Target, a DUF3572 domain-containing protein from Alphaproteobacteria: MKAEQAETIALQAIAYIGANEYALNALMSQSGMGPDDLRENLTDPAFLAGIMDFLLADEGNLLAFCEEINCQPELIVSARRALPGAENLWDG

Starting antibody Fv, with heavy (HC) and light (LC) variable domains: VH: EVQLVQSGAEVKKPGSSVKVSCKASGYTFTKSTINWVRQAPGQGLEWMGEIIVLVLVTFYAQKFQGRVTITADKSTSTAYMELSSLRSEDTAVYYCARAPQKKKDHYAMDYWGQGTTVTVSS VL: DIQMTQSPSSLSASVGDRVTITCRISENVGNRLAWYQQKPGKAPKLLIYAADKLADGVPSRFSGSGSGTDFTLTISSLQPEDFATYYCQHLLGDEYTFGQGTKLEIK

Computed backbone of the complex, before any changes:
């Protein structure tokens, strides 16, 4: 997967999370991010990688997002691998 | 050139709602936030909220939480602000303003719409 | 709740004067502060962003300084067109708050 496609998927994930107040609050509290991070870091691949990590850690959000964009979870894993800090990810 | 063109003046009764539009042109709409700011007659500026257009995430001033809804339509490059349960103290000029997103320069609201006068009277 | 206080709330000055307007904020906002000019019946115009950076098309007689909690807007030589109300705004956290404004009148 190209980095540009992975960044697009991460932005779609933020839009999905942001449309759900519960999920957005969970993202912000669990990651320690605030509104300024969303205002300023949407073009930062490392920030986007953190969004994908949040999504991958919550099976409920992951499956709901995959249903929303009509994809398989394997696409989300592939997108994470195309973003910074992927060297510690295990297959599957 | 960057332009923000707002919908026309409105006269509303107490208890009703108003929806103001803000059409953006001359730049990439998704590379900005759209902020809404109001000004009552003879008063200062009051920030109401924003939408981060790229991801459609909203933040609202606590004073307006529950009464304001900010949306955007990427396909028409238009943002909207809806204020419900109107009262006479909501009489004001309502502005939209863009803030560009740049990581290193904490940009502010560099382009403003012309303003929309909303009058709430019985 | 971040408190913002502009000083003075109004002032009168003559063409050619050096004018200083201050903005005090109850919390450290770093350099996340902007200054705006508003003329009667017009939308606000951005003058300064990031505390000390001049916005495009703004005359060099305008300057901003400060960081953290105390900020200053300076007009080095007042011109007739500078007759307006000036606002500071912080851009940190949950809400973007404006100061109450400083009305600048020409004697």
């Amino acid at each position: 997967m190209k980095a540009e496609q992975a960044e697009t998927i991460a932005l779609q994930a933020i839009a999905y999370i942001g449309a759900n107040e519960y999920a957005l609050n969970a993202l912000m509290s669990q990651s320690g991010m605030g509104p300024d991070d969303l205002r300023e870091n949407l073009t930062d691949p490392a920030f986007l990688a953190g969004i994908m990590d949040f999504l991958l850690a919550d099976e409920g959000n992951l499956l709901a997002f995959c249903e929303e964009i009509n994809c398989q979870p394997e696409l989300i894993v592939s997108a994470r691998r195309a973003l910074p800090g992927a060297e510690n990810l295990w297959d599957g | 050139e960057v332009q923000l063109v707002q919908s026309g003046a409105e006269v509303k009764k107490p208890g009703s709602s108003v929806k103001v539009s803000c059409k953006a042109s001359g730049y990439t709409f998704t590379k900005s936030t759209i902020n809404w700011v109001r000004q009552a007659p003879g008063q200062g500026l009051e920030w109401m909220g924003e939408i981060i257009v790229l991801v459609l995430v909203t933040f609202y001033a606590q004073k307006f939480q529950g009464r304001v809804t900010i949306t955007a339509d990427k396909s028409t490059s238009t943002a909207y602000m809806e204020l419900s349960s109107l009262r006479s103290e909501d009489t004001a000029v309502y502005y939209c303003a863009r803030a560009p997103q740049k990581k290193k320069d904490h940009y502010a609201m560099d382009y403003w719409g012309q303003g929309t006068t909303v009058t709430v009277s019985s | 709740d971040i408190q913002m206080t502009q000083s003075p709330s109004s002032l009168s000055a003559s063409v050619g004067d050096r004018v200083t307007i201050t903005c005090r904020i109850s919390e450290n906002v770093g350099n996340r502060l902007a200054w705006y000019q508003q003329k009667p019946g017009k939308a606000p115009k951005l003058l300064i962003y990031a505390a000390d950076k001049l916005a495009d098309g703004v005359p060099s007689r305008f300057s901003g300084s400060g960081s953290g909690t105390d900020f200053t807007l300076t007009i080095s030589s007042l011109q007739p067109e500078d007759f307006a109300t000036y606002y500071c705004q912080h851009l940190l956290g949950d809400e973007y708050t404006f100061g109450q404004g400083t009305k600048l009148e020409i004697k």

Antibody residues carry HC or LC and are numbered sequentially along each chain; all other residues are the target's. Every structure and binding effect here is a computed estimate, not a measurement.

The site is mostly helical. At the start, HC Leu54 and HC Val55 cover a hydrophobic patch formed by Leu11, Ile14, Ala15 and the loop residue Leu42. Nearby, both antibody chains meet a charged stretch containing Asp36, Arg39 and Glu40.

## Trial 1: HC Glu50Asp

The predicted affinity class for HC Glu50Asp is greatly improved. Glutamate lies against Arg39 and forms a salt bridge with it; aspartate keeps just the bridge, while LC Tyr96 gains a hydrogen bond to Asp36. The shorter acid may let the surrounding groups fit better. This variant becomes the current lead.

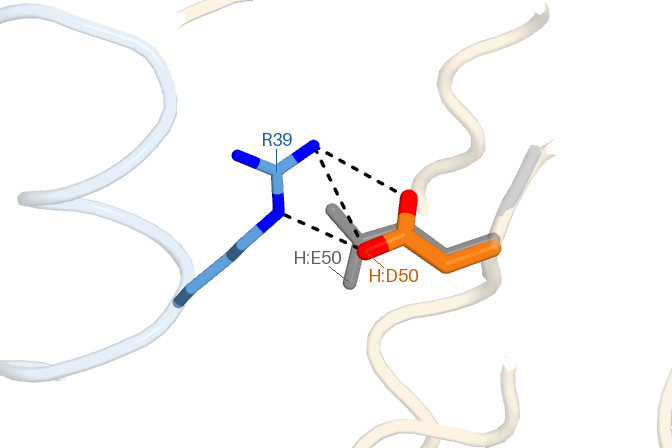
HC Glu50Asp beside Arg39, with the old side chain gray, the new one orange and target residues blue. In every panel, a dashed line is a polar contact in that particular model; the description keeps to bonds found in a majority of the models.

## Trial 2: HC Ile52Thr

If we introduce HC Ile52Thr, the prediction is much looser binding. Isoleucine rests on Leu38 and Arg39, whereas threonine meets Val77 in a different binding pose. A smaller, polar side chain probably cannot anchor the original arrangement. The current lead stays.

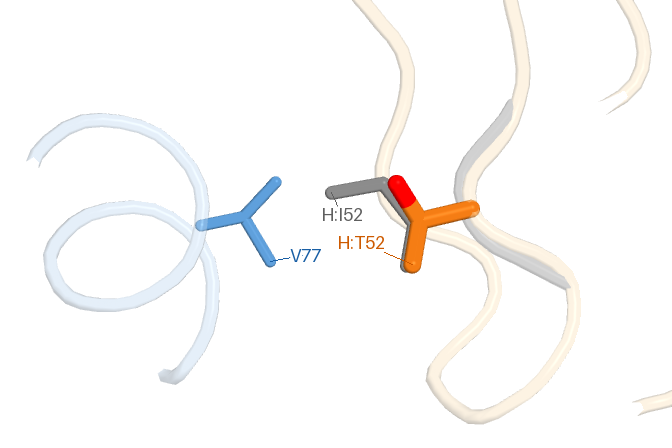
HC Ile52Thr near Val77, with the old binder laid onto the new pose.

## Trial 3: LC Tyr96Phe

LC Tyr96Phe is expected to weaken binding sharply. The ring still lies against Arg39, but without its hydroxyl it cannot hydrogen-bond to Asp36 or Arg39. LC Arg32 also loses its salt bridge to Asp36. New contacts from HC Tyr107 to Arg39 and Glu40 apparently fail to compensate, and the tyrosine is kept.

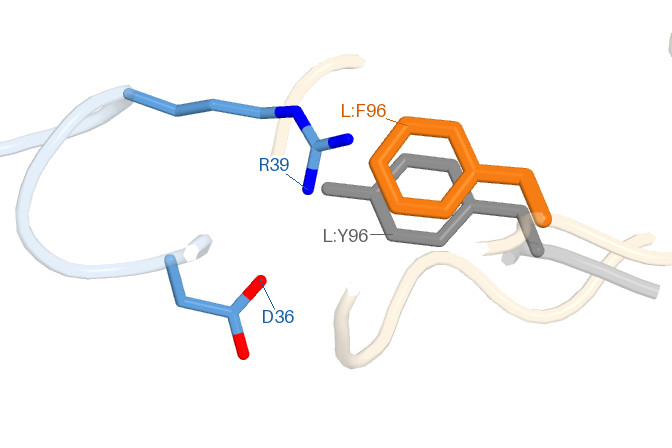
LC Tyr96Phe with Asp36 and Arg39.

## Trial 4: HC Thr33Val

All told, the HC Thr33Val variant is predicted to bind about as well as the current lead. Threonine only grazes Arg39, while the similarly sized, nonpolar valine settles against it. That contact seems to add little, and the swap is not carried forward.

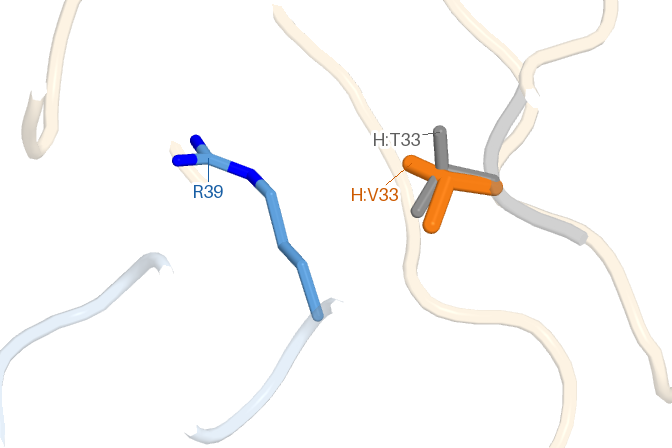
HC Thr33Val beside Arg39.

## Trial 5: HC Val57Ala

The computed affinity class for HC Val57Ala is severely compromised. Valine just brushes Ile14 and Gly18, and alanine makes no lasting contact. So small a loss hardly explains the result, though valine may help support its loop, CDR-H2. It stays.

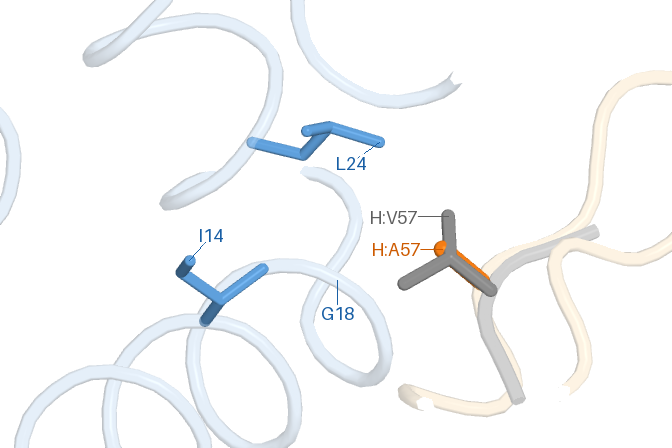
HC Val57Ala with Ile14, Gly18 and Leu24.

## Trial 6: HC Thr33Ile and HC Lys102Arg

If we introduce HC Thr33Ile with HC Lys102Arg, we see tighter predicted binding. Isoleucine presses against Arg39, which threonine only skims. The lysine lightly touches Glu40, and its replacement has no persistent target contact. Extra nonpolar bulk at HC 33 is a plausible cause, but neither swap is tested alone. Both enter the current lead.

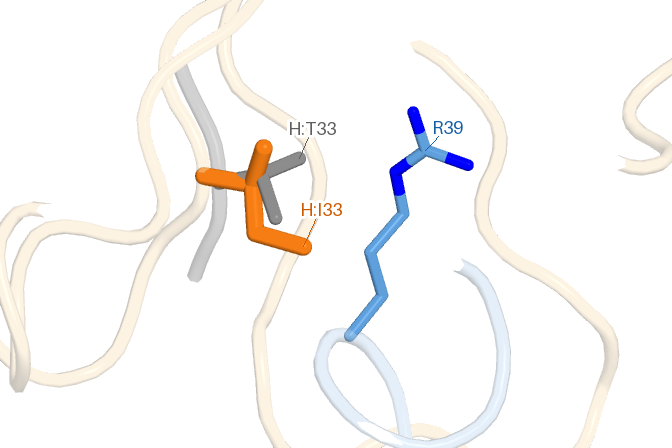
HC Thr33Ile beside Arg39.

## Trial 7: LC Val29Ile

LC Val29Ile is expected to leave binding essentially as is. Neither side chain keeps contact with the target, so an added methylene presumably matters little. The current lead is unchanged.

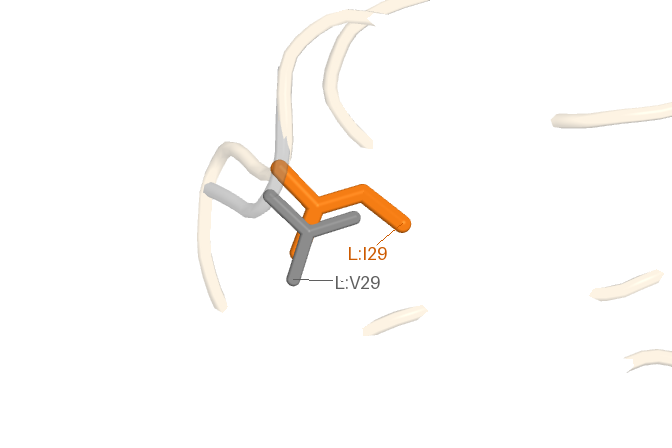
LC Val29Ile, with no target residue close enough to draw.

## Trial 8: HC Leu54Met

All told, the HC Leu54Met variant binds the model target much as the current lead is predicted to. Methionine covers Leu11 and Leu42 just as leucine does, suggesting that either hydrophobic shape suits this spot. Leucine remains.

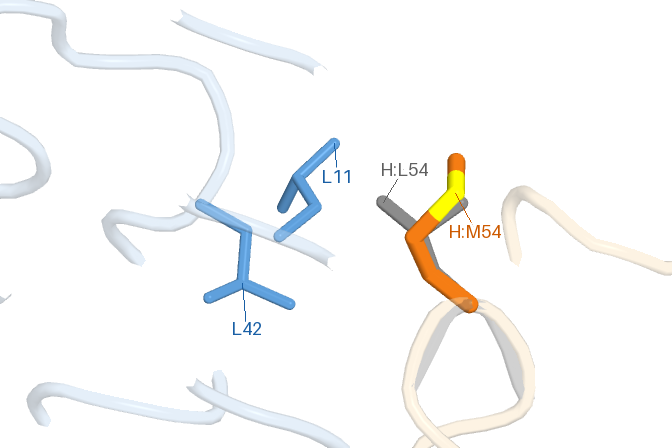
HC Leu54Met with Leu11 and Leu42.

## Trial 9: LC Asp94Arg

The predicted affinity class for LC Asp94Arg is improved. Aspartate makes only glancing contact with Pro35 and Arg39. Arginine hydrogen-bonds to Asn25 and, through its own backbone, to Arg39, while HC Phe59 gains packing on Leu24. The longer reach probably helps by extending the interface. The swap joins the current lead.

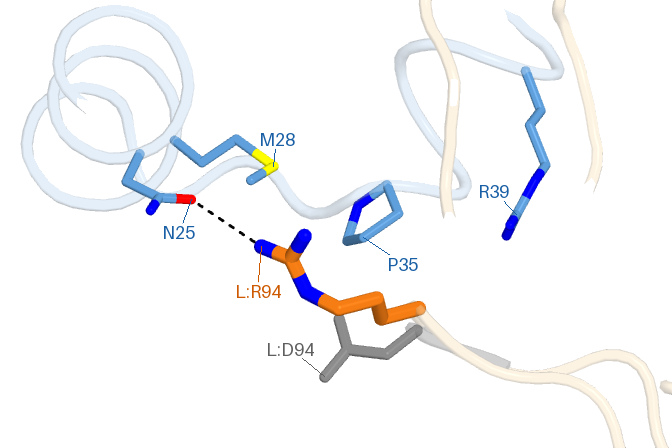
LC Asp94Arg with Asn25, Met28, Pro35 and Arg39.

## Trial 10: HC Asp50Ile and LC Arg94Lys

If we introduce HC Asp50Ile with LC Arg94Lys, the model gives far looser binding. It cannot place this variant reliably, so the new contacts are unknown. Isoleucine cannot form a salt bridge with Arg39, and lysine may not reproduce the bond to Asn25, but their effects cannot be separated. Neither is kept.

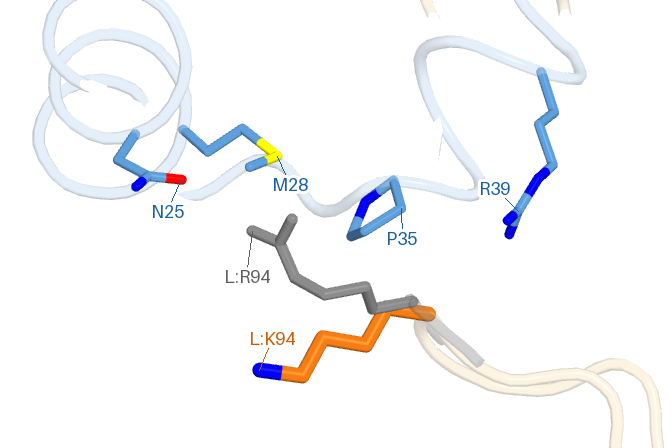
LC Arg94Lys with Asn25, Met28, Pro35 and Arg39, the variant laid onto the earlier design's pose.

## Trial 11: HC Ile52Ala

HC Ile52Ala is expected to weaken binding greatly. Where isoleucine packs against Leu38 and Arg39, alanine scarcely reaches Leu38. HC Lys103 also loses its packing on Asp44, and LC Tyr96 its bond to Asp36. Together with the threonine result, this suggests the position needs hydrophobic bulk. Isoleucine stays.

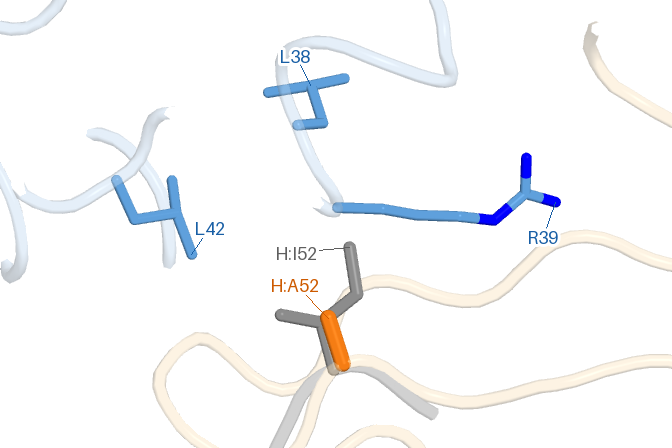
HC Ile52Ala with Leu38, Arg39 and Leu42.

## Trial 12: HC Asp50Trp

All told, the HC Asp50Trp variant is predicted to bind far more weakly. Tryptophan trades the Arg39 salt bridge for packing on Pro35 and Arg39. HC Phe59 and HC Tyr107 gain contacts, but HC Lys103 lets go of Asp44 and HC His106 loses its hydrogen bond to Glu40. A bulky ring seems a poor substitute for a compact charge, and aspartate is retained.

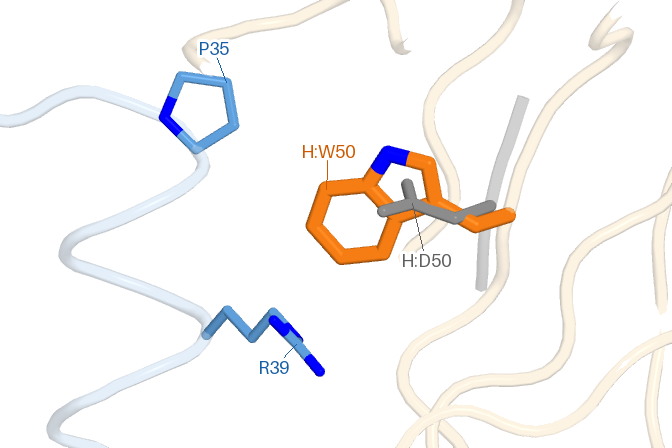
HC Asp50Trp with Pro35 and Arg39.

## Trial 13: HC Val55Trp

The modelled affinity class for HC Val55Trp is badly compromised. Valine nestles among Leu11, Ile14, Ala15 and Leu42. Tryptophan instead meets Ile14, Ile17, Leu27, Leu38 and Phe47 as the pose shifts. HC Leu54 moves from Leu11 and Leu42 to Ile14 and Thr43, and HC Phe59 leaves Leu24. The ring is probably too large for the original fit, so valine remains.

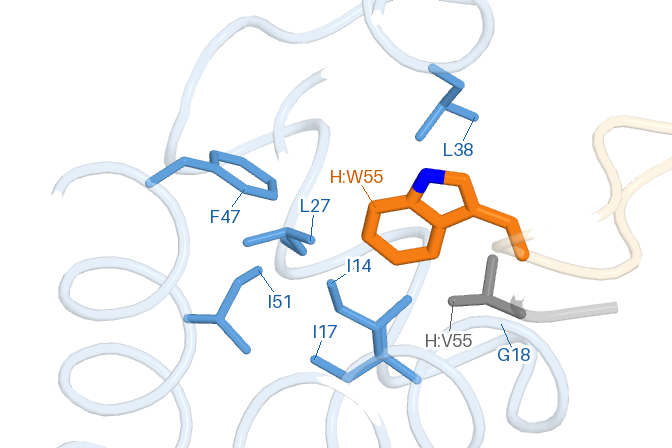
HC Val55Trp with Ile14, Ile17, Gly18, Leu27, Leu38, Phe47 and Ile51.

## Trial 14: HC Asp50Gln and HC Ile52Met

If we introduce HC Asp50Gln with HC Ile52Met, we get much looser predicted binding. Glutamine reduces the Arg39 salt bridge to a hydrogen bond, while methionine preserves the packing on Leu38 and Arg39. HC Lys103 moves from Asp44 to Glu40, and HC Phe59 loses Leu24. The missing charge is a likely cause, though methionine may contribute. The current lead stands.

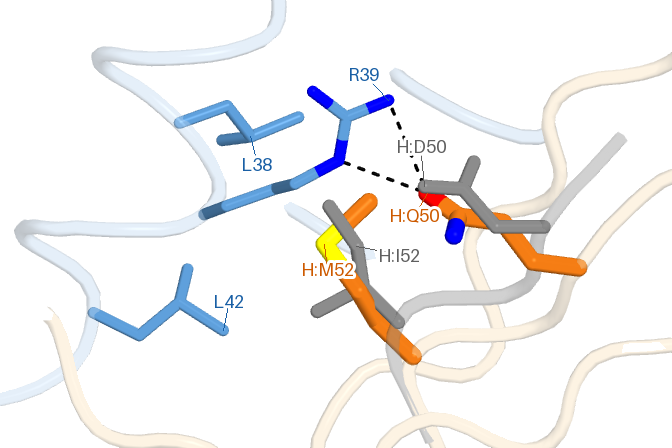
HC Asp50Gln and HC Ile52Met with Leu38, Arg39 and Leu42.

## Trial 15: LC Arg32Tyr

LC Arg32Tyr is expected to weaken binding. Arginine forms salt bridges with Asp36 and Glu40, whereas tyrosine only lies against Glu40 and hydrogen-bonds to it. The LC Tyr96 bond to Asp36 and HC Lys103 packing on Asp44 also disappear. These acids appear to prefer a positive partner, and arginine is kept.

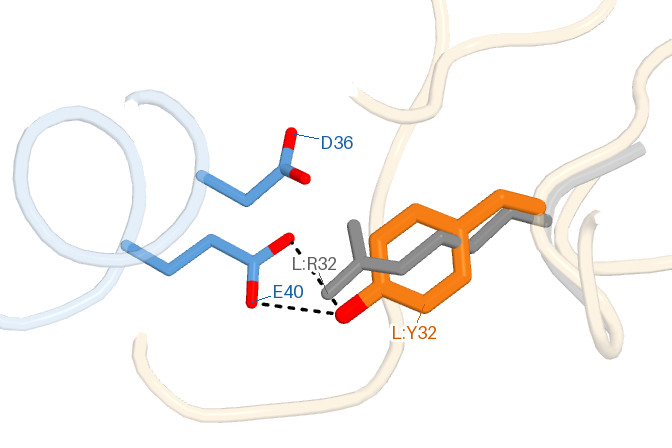
LC Arg32Tyr with Asp36 and Glu40.

## Trial 16: HC Ile33Lys

All told, the HC Ile33Lys variant is computed to bind much more weakly. Lysine still packs against Arg39 and adds a hydrogen bond to its backbone, but HC Phe59 loses Leu24 and LC Tyr96 loses Asp36. A positive charge beside Arg39 may be the trouble, since neutral threonine, valine and isoleucine are all tolerated. The swap is dropped.

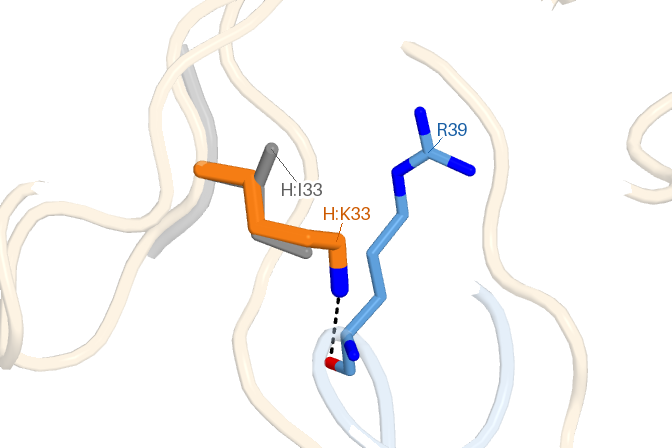
HC Ile33Lys beside Arg39.

## Trial 17: HC Asp50Ser and LC Tyr96Phe

The predicted affinity class for HC Asp50Ser with LC Tyr96Phe is severely compromised. No dependable pose emerges, so new contacts cannot be read. The swaps remove the carboxylate that pairs with Arg39 and the hydroxyl that bonds to Asp36 and Arg39. LC Tyr96Phe already fares badly alone, leaving serine's share unclear. Neither is adopted.

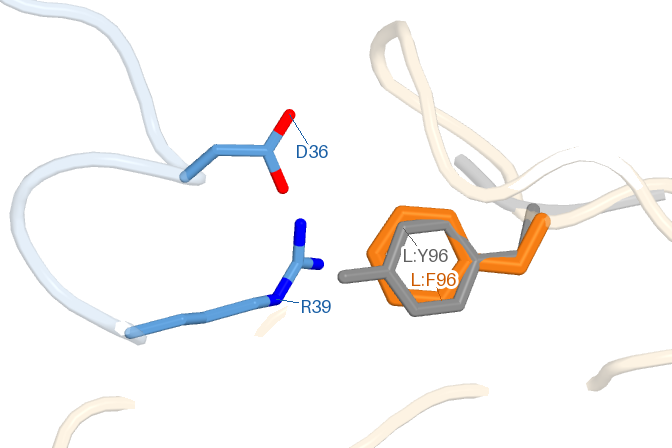
LC Tyr96Phe with Asp36 and Arg39, the variant laid onto the earlier design's pose.

## Trial 18: LC Leu92Thr

If we introduce LC Leu92Thr, predicted binding holds roughly steady. Either side chain only brushes Asp36, and the loss of HC Lys103 packing on Asp44 has little apparent cost. Leucine stays.

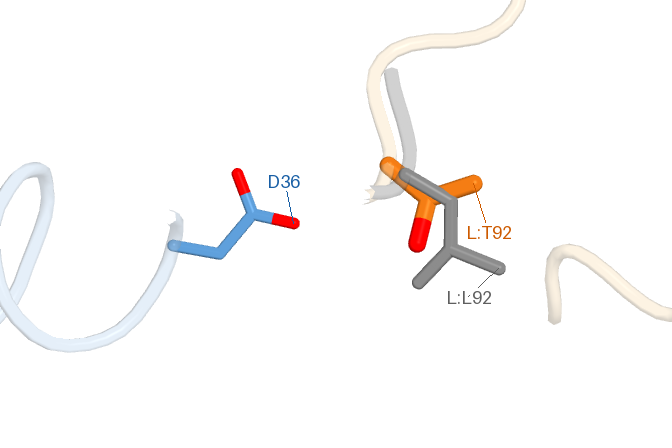
LC Leu92Thr beside Asp36.

## What this target wants

The best design is the lead from trial 9, carrying HC Thr33Ile, HC Glu50Asp, HC Lys102Arg and LC Asp94Arg. It is predicted to bind far better than the start, with a confidently modelled interface.

Final sequence: VH: EVQLVQSGAEVKKPGSSVKVSCKASGYTFTKSIINWVRQAPGQGLEWMGDIIVLVLVTFYAQKFQGRVTITADKSTSTAYMELSSLRSEDTAVYYCARAPQRKKDHYAMDYWGQGTTVTVSS VL: DIQMTQSPSSLSASVGDRVTITCRISENVGNRLAWYQQKPGKAPKLLIYAADKLADGVPSRFSGSGSGTDFTLTISSLQPEDFATYYCQHLLGREYTFGQGTKLEIK

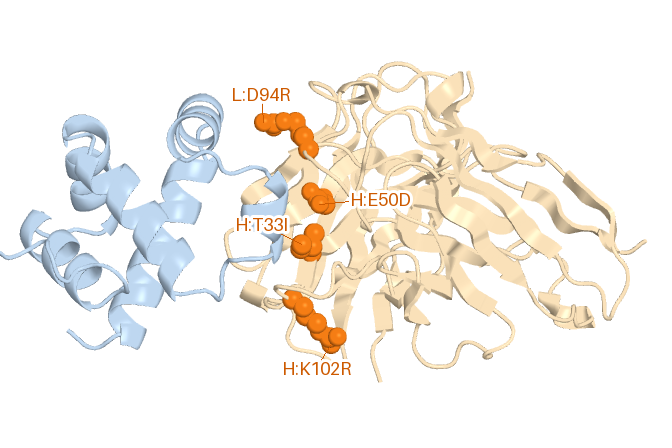
The final complex, with the target pale blue, the binder pale orange and side chains that differ from the start as orange spheres.

The predictions favor a binder built around Arg39: a short acid at HC 50 to pair with it, isoleucine at HC 52 and an uncharged residue at HC 33 to flank it, and tyrosine at LC 96 to hydrogen-bond to it and to Asp36.

Around that center, they favor arginine at LC 32 for Asp36 and Glu40, and at LC 94 to reach Asn25. The hydrophobic patch suits leucine or methionine at HC 54 and compact valine at HC 55, with valine also kept at HC 57. HC Phe59, HC Gln101, HC Lys103, HC His106 and LC Gly93 supply further contacts but are never swapped.

The predictions argue against removing the HC 50 or LC 32 charge or the LC 96 hydroxyl, shrinking HC 52 or HC 57, placing lysine at HC 33, and putting tryptophan at HC 50 or HC 55.